Researcher: The surface this nanobody covers is mostly helical, with a nonpolar patch among many arginines and acidic residues. It belongs to a MerR family regulatory protein from Actinomycetes.

The target sequence is MGQPDDMLDDENYPAYTMGRAAEIVGCSQDFLRRLGEAKLIDPHRSAGGHRRYSRYQLRLAARAHRMCEQGTDMAAACRIIILEDQLEEALRHNQSDPTH

The starting nanobody is QVQLVESGGGLAKPGGSLRLSCVATGTVEGVLIQGWYRQAPGKDRELVAEISGYGKTYYADSVKGRFTISRDDAKNAVYLQMSDLKSEDTAVYYCNIDLVRRAFSLGVKYDYWGQGTRVTVSS

Structure prediction before any mutation:
């Protein structure tokens, strides 16, 4: 069982309810459900079946929401975000071990 | 790069008031969430209050009705107005900011914390 202090330092800890997540992102709860259907976000489920979101997932949702507000189709926004994260991860790996 | 500086802590009597300030320096764009956390002696750090980039607030049950979080975007500042202080509010208070990634940026830090400001409530 994790301590609250340890949990605050873990961006992947699922601290946020769907309602609070939607308020933070500035989107609808339906938007968050649709991001799950599009496979951008796979939130943790509580014992009662309620979705819980991490800070990392809130950042993903906020990126997607901003793109959709600017006119990008949701499927395209999710794909772009996935590709950006994969590229960042690949570049990080090269910086810590630049040899192949 | 963002730096956070807390101020306004100190000694208060039960029933008293204090106002904490957290000023961010550096480039602050894309606020996802800002908040105040506290750590009492011998206890884990806990959320006190948070405010989203859209102005939506949330409070821990222990402080609802007594504390108010607010933001002044022009000054890059977040405040915690503490009223009806109790001995249980004695802690080091930390401010935090979490930013949304803009466009792709390698090496950008998203999560920042202040050094803390001490609040002591005692008769």
């Amino acid at each position: 069982m994790g301590q609250p202090d340890d949990m605050l330092d873990d961006e992947n800890y699922p601290a946020y309810t769907m309602g609070r997540a939607a308020e933070i992102v500035g989107c609808s709860q339906d938007f968050l459900r649709r991001l799950g259907e599009a496979k951008l976000i796979d939130p943790h489920r509580s014992a009662g079946g309620h979705r819980r979101y991490s800070r990392y997932q809130l950042r993903l949702a906020a990126r997607a929401h901003r793109m959709c507000e600017q006119g990008t189709d949701m499927a395209a926004a999710c794909r772009i975000i996935i590709l950006e994260d994969q590229l960042e991860e690949a570049l990080r790996h090269n910086q810590s071990d630049p040899t192949h | 790069q963002v730096q956070l500086v807390e101020s306004g802590g100190g000694l208060a009597k039960p029933g008293g008031s204090l106002r904490l300030s957290c000023v961010a320096t550096g480039t602050v764009e894309g606020v996802l969430i800002q908040g105040w956390y506290r750590q009492a002696p011998g206890k884990d750090r806990e959320l006190v209050a948070e405010i989203s980039g859209y102005g939506k607030t949330y409070y821990a049950d222990s402080v609802k009705g007594r504390f108010t979080i607010s933001r002044d975007d022009a000054k890059n500042a977040v405040y915690l107005q503490m009223s009806d202080l109790k001995s249980e509010d004695t802690a080091v208070y930390y401010c935090n900011i979490d930013l949304v990634r803009r466009a792709f940026s390698l090496g950008v830090k998203y999560d920042y914390w202040g050094q803390g400001t001490r609040v002591t409530v005692s008769s």

Modeller: All the structures and outcomes here are computed predictions, with no experimental check. Numbering runs sequentially along each chain and follows no antibody scheme.

Researcher: What does D98G in the nanobody's CDR3 do? The aspartate forms salt bridges with target R55 and R59.

Modeller: The mutant is expected to be a stronger binder and becomes the working design. Glycine only grazes R55, but binder D111, already paired with R55, now also pairs with R59, and framework W113 gains a hydrogen bond to target D9. One aspartate can apparently serve both arginines, and removing the other may let the loop settle.

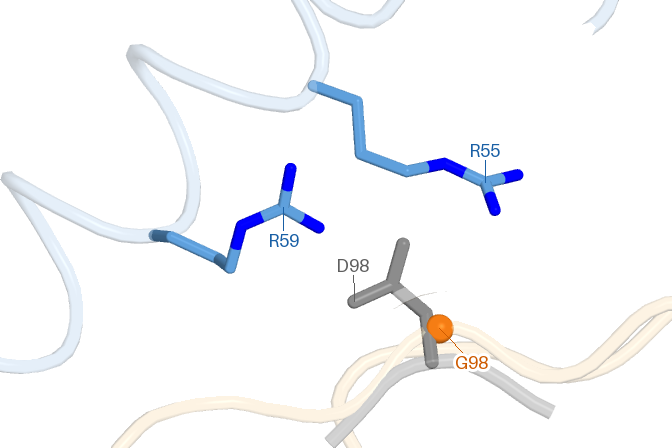
D98G near target R55 and R59, with the old side chain gray, the new one orange and target residues blue. Dashes in these pictures mark polar contacts in a single prediction; the discussion ignores those that don't recur across predictions.

Researcher: And D111Y? That CDR3 aspartate bridges both arginines, but also lies near the like charge of target E11.

Modeller: It is predicted to be severely damaging. Tyrosine rests against E11 and R55 and hydrogen-bonds to the R55 backbone, but both salt bridges disappear. They probably matter far more than any repulsion from E11.

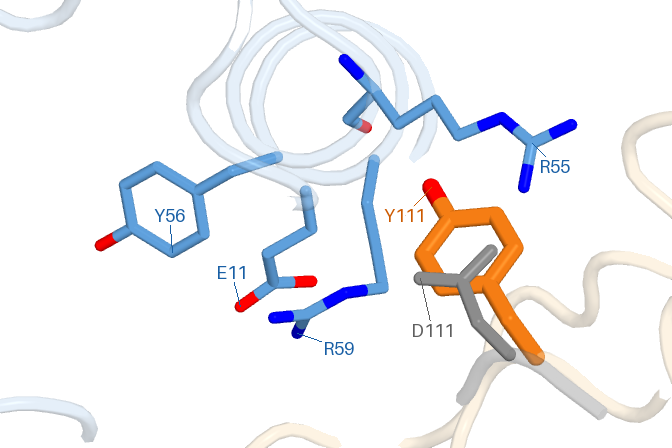
D111Y with target E11, R55, Y56 and R59.

Researcher: In CDR3, N96 hydrogen-bonds to target R55. What happens with N96S?

Modeller: The mutation is predicted to be tolerated, with no gain, so asparagine stays. The shorter serine has no lasting contact with the target, which suggests that this hydrogen bond is dispensable by itself.

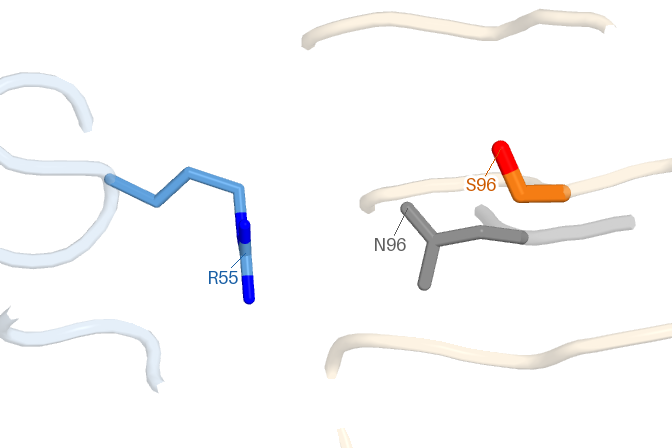
N96S beside target R55.

Researcher: Consider Y54D, N96L and G98N together. In CDR2, Y54 lies against target V25 and G26, while N96 bonds to R55 and G98 brushes it.

Modeller: The mutant is about level by the score and is set aside. D54 loses hold of the target, L96 leans on R55, and N98 touches R55 and R59. The D111 bridge to R59 goes too. Gains may offset losses, but the individual effects cannot be separated.

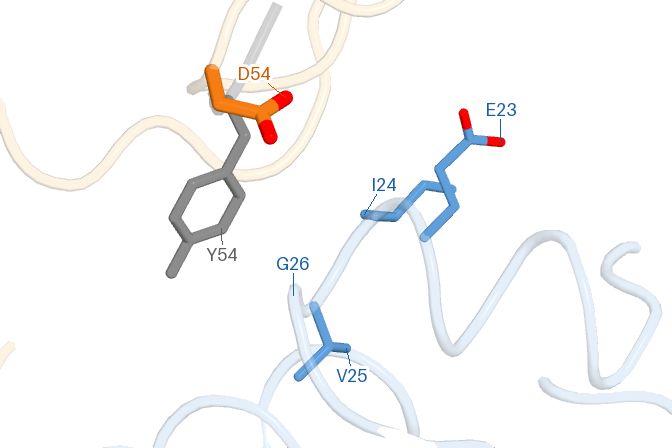
Y54D with target E23, I24, V25 and G26.

Researcher: How about L32F, I97V and Y110H? In CDR1, L32 contacts target I24 and L58. In CDR3, I97 skims R55 and Y110 rests on R59.

Modeller: This mutant is far less likely to bind, by the model. It has no reliable docked position, so there are no new contacts to interpret. Phenylalanine might crowd the nonpolar patch, but none of the mutations can be singled out.

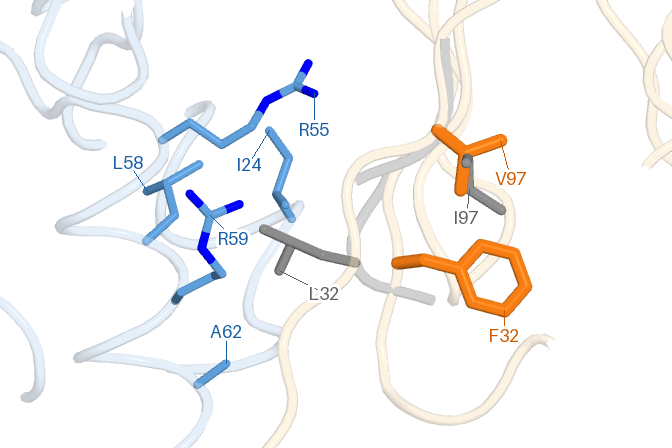
L32F and I97V, laid onto the working design's pose, with target I24, R55, L58, R59 and A62.

Researcher: What of G107P, Y110F and D111F in CDR3? G107 has no steady partner, Y110 lies on target R59, and D111 pairs with R55 and R59.

Modeller: Together they are expected to hurt badly. P107 stays clear of the target, F110 still rests on R59, and F111 touches E11 and R55 without any charge pairing. Binder R101 also loses its bridges to target D85 and E88. Losing D111 is a plausible cause, given D111Y, though the other mutations may contribute.

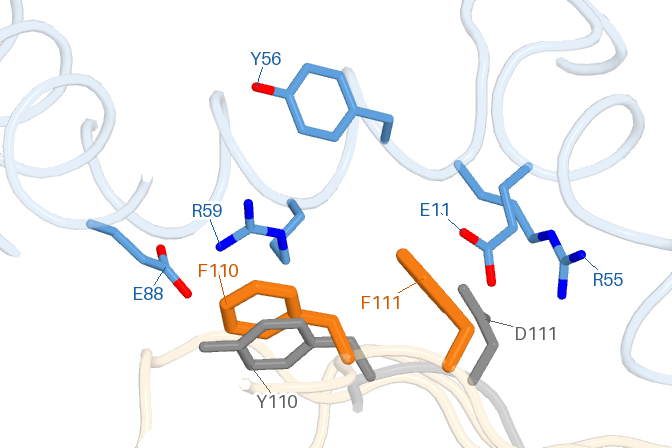
D111F and Y110F with target E11, R55, Y56, R59 and E88.

Researcher: Suppose Y110N comes alone, replacing the ring that sits against target R59.

Modeller: That is predicted to be advantageous, and it joins D98G in the working design. Asparagine keeps the contact and adds a backbone hydrogen bond to R59. A smaller side chain may let the main chain approach the arginine more closely.

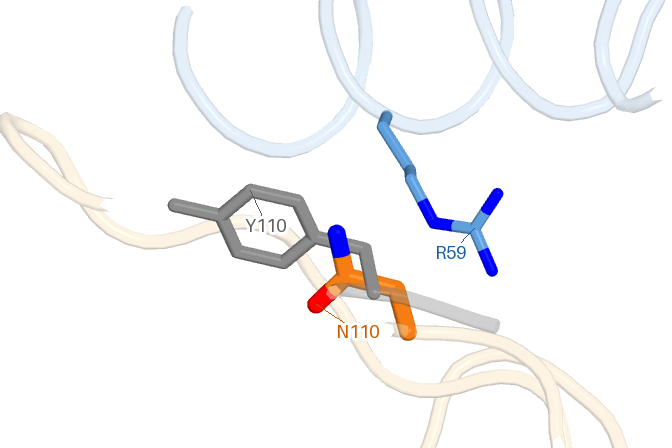
Y110N beside target R59.

Researcher: Now take E50D, R102Y and L106P. In CDR2, E50 bridges target R20 and R55 and hydrogen-bonds to Y16. In CDR3, R102 has no stable contact, while L106 touches target E88 and R92, with a backbone hydrogen bond to E88.

Modeller: The mutant is superior by the score, and all three mutations are carried forward. D50 keeps only the R20 bridge. Y102 lies across target A62, R63 and R66, P106 meets L91, and binder G107 takes over the backbone bond to E88. An uncharged ring plausibly suits that arginine-rich surface better than another arginine, and proline may stiffen the loop, but the credit belongs to the set.

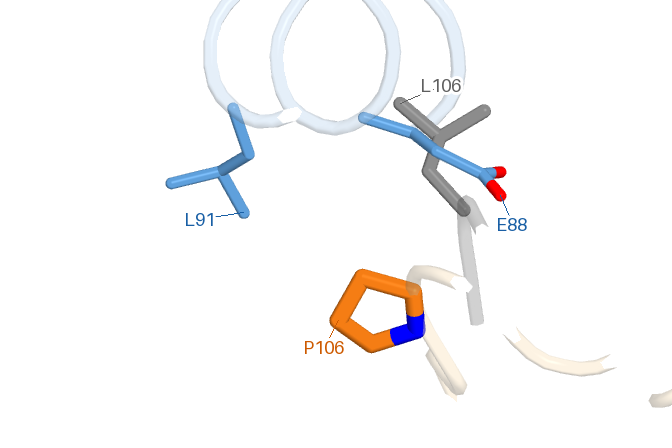
L106P with target E88 and L91, the previous binder laid onto the new pose.

Researcher: In CDR2, T57 makes only glancing contact with target R20. Does T57A matter?

Modeller: It is predicted to be tolerated without benefit, so threonine remains. Alanine grazes R20 in the same way, suggesting that this side chain contributes little.

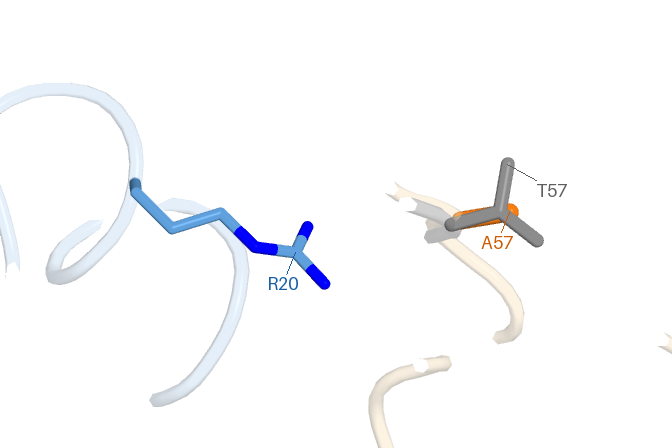
T57A near target R20.

Researcher: What about S105H in CDR3, where serine just brushes target E88?

Modeller: The mutant is about as likely to bind, by the model, and is not adopted. Histidine hardly reaches E88 either, so its extra bulk probably lies outside the interface.

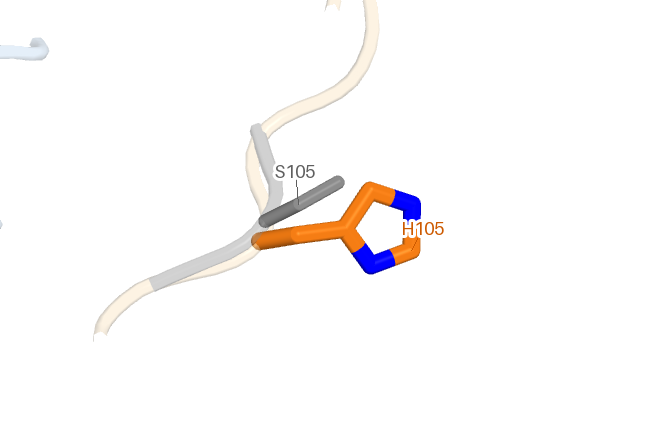
S105H, with no target residue close enough to draw.

Researcher: L99, also in CDR3, hydrogen-bonds through its backbone to target R59. How does L99R fare?

Modeller: It is expected to be a weaker binder. The backbone bond survives and binder R101 gains a bridge to target E88, so the contacts don't explain the decline. Added positive charge near the target's arginines is one possibility.

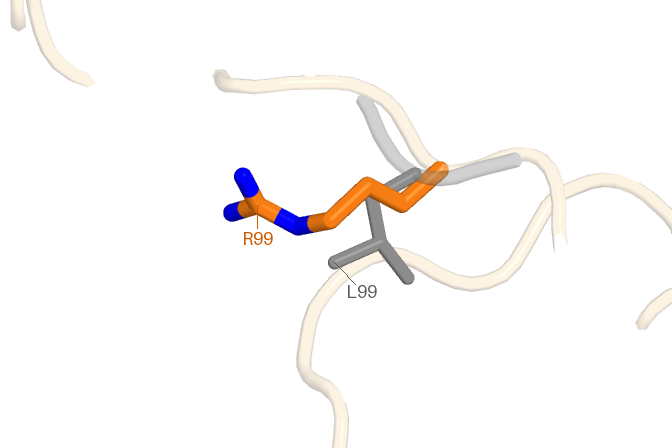
L99R, with no target residue near enough to show.

Researcher: And S105R, at the serine that skims target E88?

Modeller: This is expected neither to help nor to hurt, and serine stays. Arginine remains at the fringe of E88 and forms no salt bridge. A nearby opposite charge seems to offer little unless the side chains actually meet.

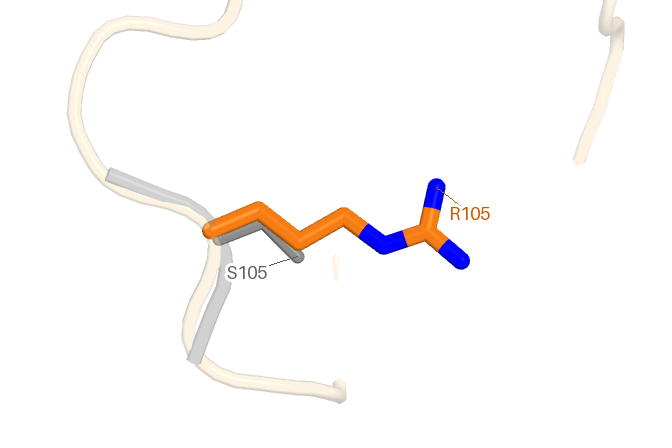
S105R, with no target residue within drawing range.

Researcher: Binder Y102 covers target A62, R63 and R66. What does Y102F change?

Modeller: The two are about equal by the score, and tyrosine is retained. Phenylalanine covers the same residues, so the ring probably does the work, with little need for the hydroxyl.

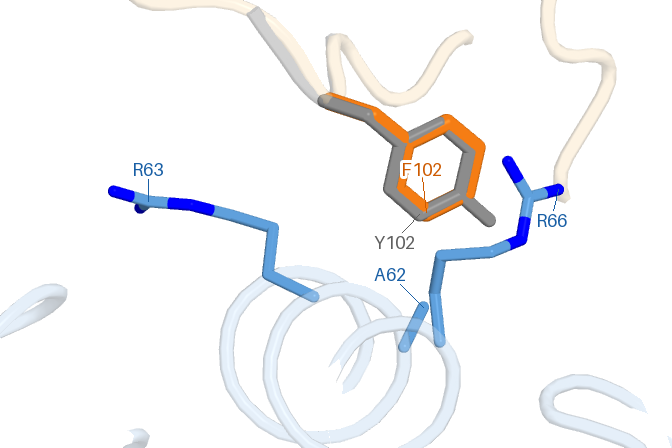
Y102F against target A62, R63 and R66.

Researcher: In CDR3, F104 nestles among target E84, L87, E88 and L91. What about F104L?

Modeller: It is predicted to be tolerated, though it brings no improvement and is not kept. Leucine loses L91 but holds the rest, and the backbone bond to E88 shifts from binder G107 to S105. This site does not appear to require a ring.

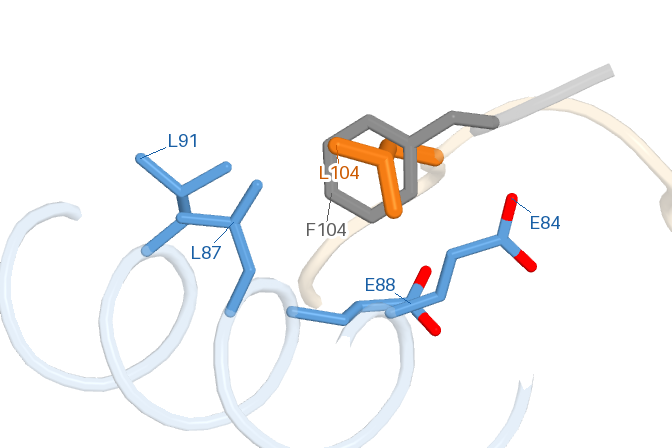
F104L with target E84, L87, E88 and L91.

Researcher: Suppose Y102L, F104I and D111E are combined. The two rings cover the target helices around R63 and L87, and D111 bridges R55 and R59.

Modeller: The mutant is expected to be a much weaker binder. L102 reaches only R66, and I104 only E84 and L87. E111 keeps both bridges, but the hydrogen bonds from binder N96 to R55 and from L99 to R59 vanish. Thinner packing and a disturbed loop may add up, although no single mutation is isolated.

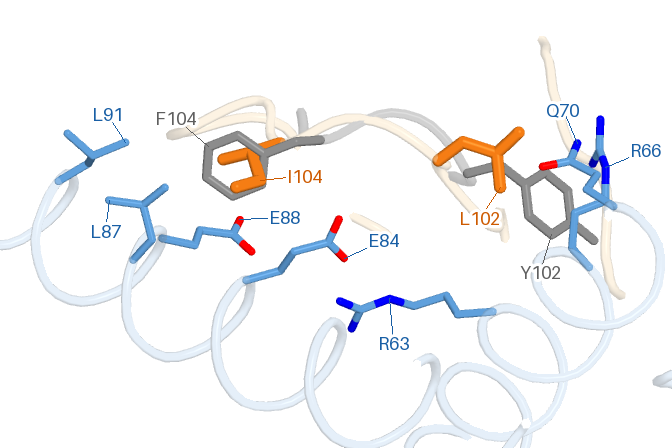
F104I and Y102L with target R63, R66, Q70, E84, L87, E88 and L91.

Researcher: In the working design, binder L32 touches target I24. What happens with L32I?

Modeller: It is expected to hurt. Isoleucine touches more of the target, adding L58 and R59, yet binder L99 and N110 both lose their backbone bonds to R59. Branching close to the main chain may nudge that arginine away from CDR3.

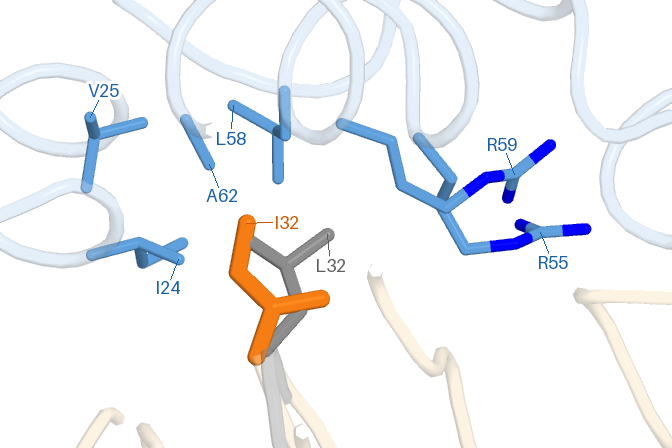
L32I with target I24, V25, R55, L58, R59 and A62.

Researcher: What about D111E alone, lengthening the acid that pairs with target R55 and R59?

Modeller: The mutant is inferior by the score. Glutamate bridges only R55 here, and binder N96 loses its bond to that arginine. The charge is unchanged, so the extra methylene probably fits this network less well. That may also account for part of the decline when D111E came with Y102L and F104I.

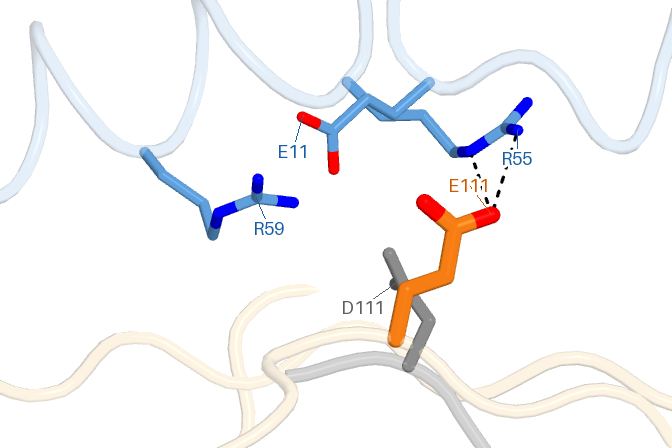
D111E with target E11, R55 and R59.

Researcher: Binder N110 lies against target R59 and bonds to it through the backbone. How does N110W do?

Modeller: It is much less likely to bind, by the model. Tryptophan touches R59 and R63 but lacks the backbone bond, and the bonds from binder N96 to R55 and W113 to D9 also go. As with tyrosine here, bulk may keep the main chain from R59.

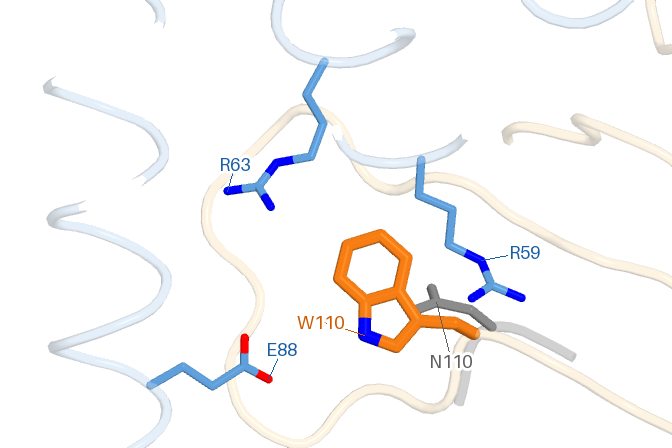
N110W with target R59, R63 and E88.

Researcher: And F104R, replacing the ring that contacts target E84, L87, E88 and L91?

Modeller: That is predicted to be tolerated, with no advantage, so phenylalanine stays. Arginine bridges E88 and touches L91, while binder P106 loses L91 and G107 loses its bond to E88. The new charge pair may roughly repay the lost contacts.

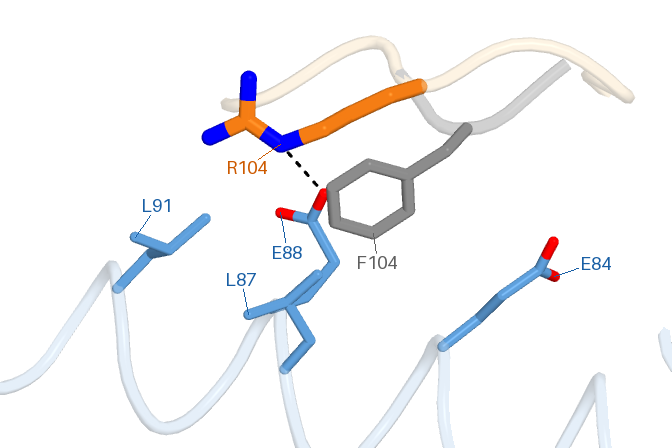
F104R with target E84, L87, E88 and L91.

Researcher: Which design comes out best overall?

Modeller: The one carrying E50D, D98G, R102Y, L106P and Y110N. It is expected to be a far stronger binder than the starting nanobody, and its interface is predicted with confidence.

Its sequence is QVQLVESGGGLAKPGGSLRLSCVATGTVEGVLIQGWYRQAPGKDRELVADISGYGKTYYADSVKGRFTISRDDAKNAVYLQMSDLKSEDTAVYYCNIGLVRYAFSPGVKNDYWGQGTRVTVSS

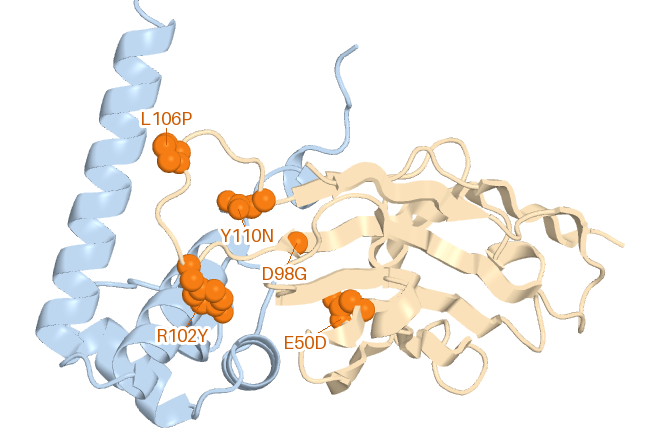
The final complex, with the target pale blue, the binder pale orange and side chains that differ from the start as orange spheres.

Researcher: What does this target want from a binder?

Modeller: The predictions favor a close fit around target R55 and R59. That means a short acid at binder 111 pairing with both, glycine over aspartate at 98, and a compact asparagine at 110, whose backbone joins that of L99 in bonding to R59. Around this center, the favored design places leucine at 32 on target I24, aspartate at 50 against R20, and an aromatic ring at 102 across A62, R63 and R66. Binder F104 and P106 cover the helix bearing L87 and L91, although 104 also accepts leucine or arginine. Positions 57 and 105 seem to matter little.

The predictions argue against rings or a longer acid at 111, tryptophan at 110, isoleucine at 32 and arginine at 99. Extra contact does not appear to pay when it costs the salt bridges and backbone bonds around those two target arginines.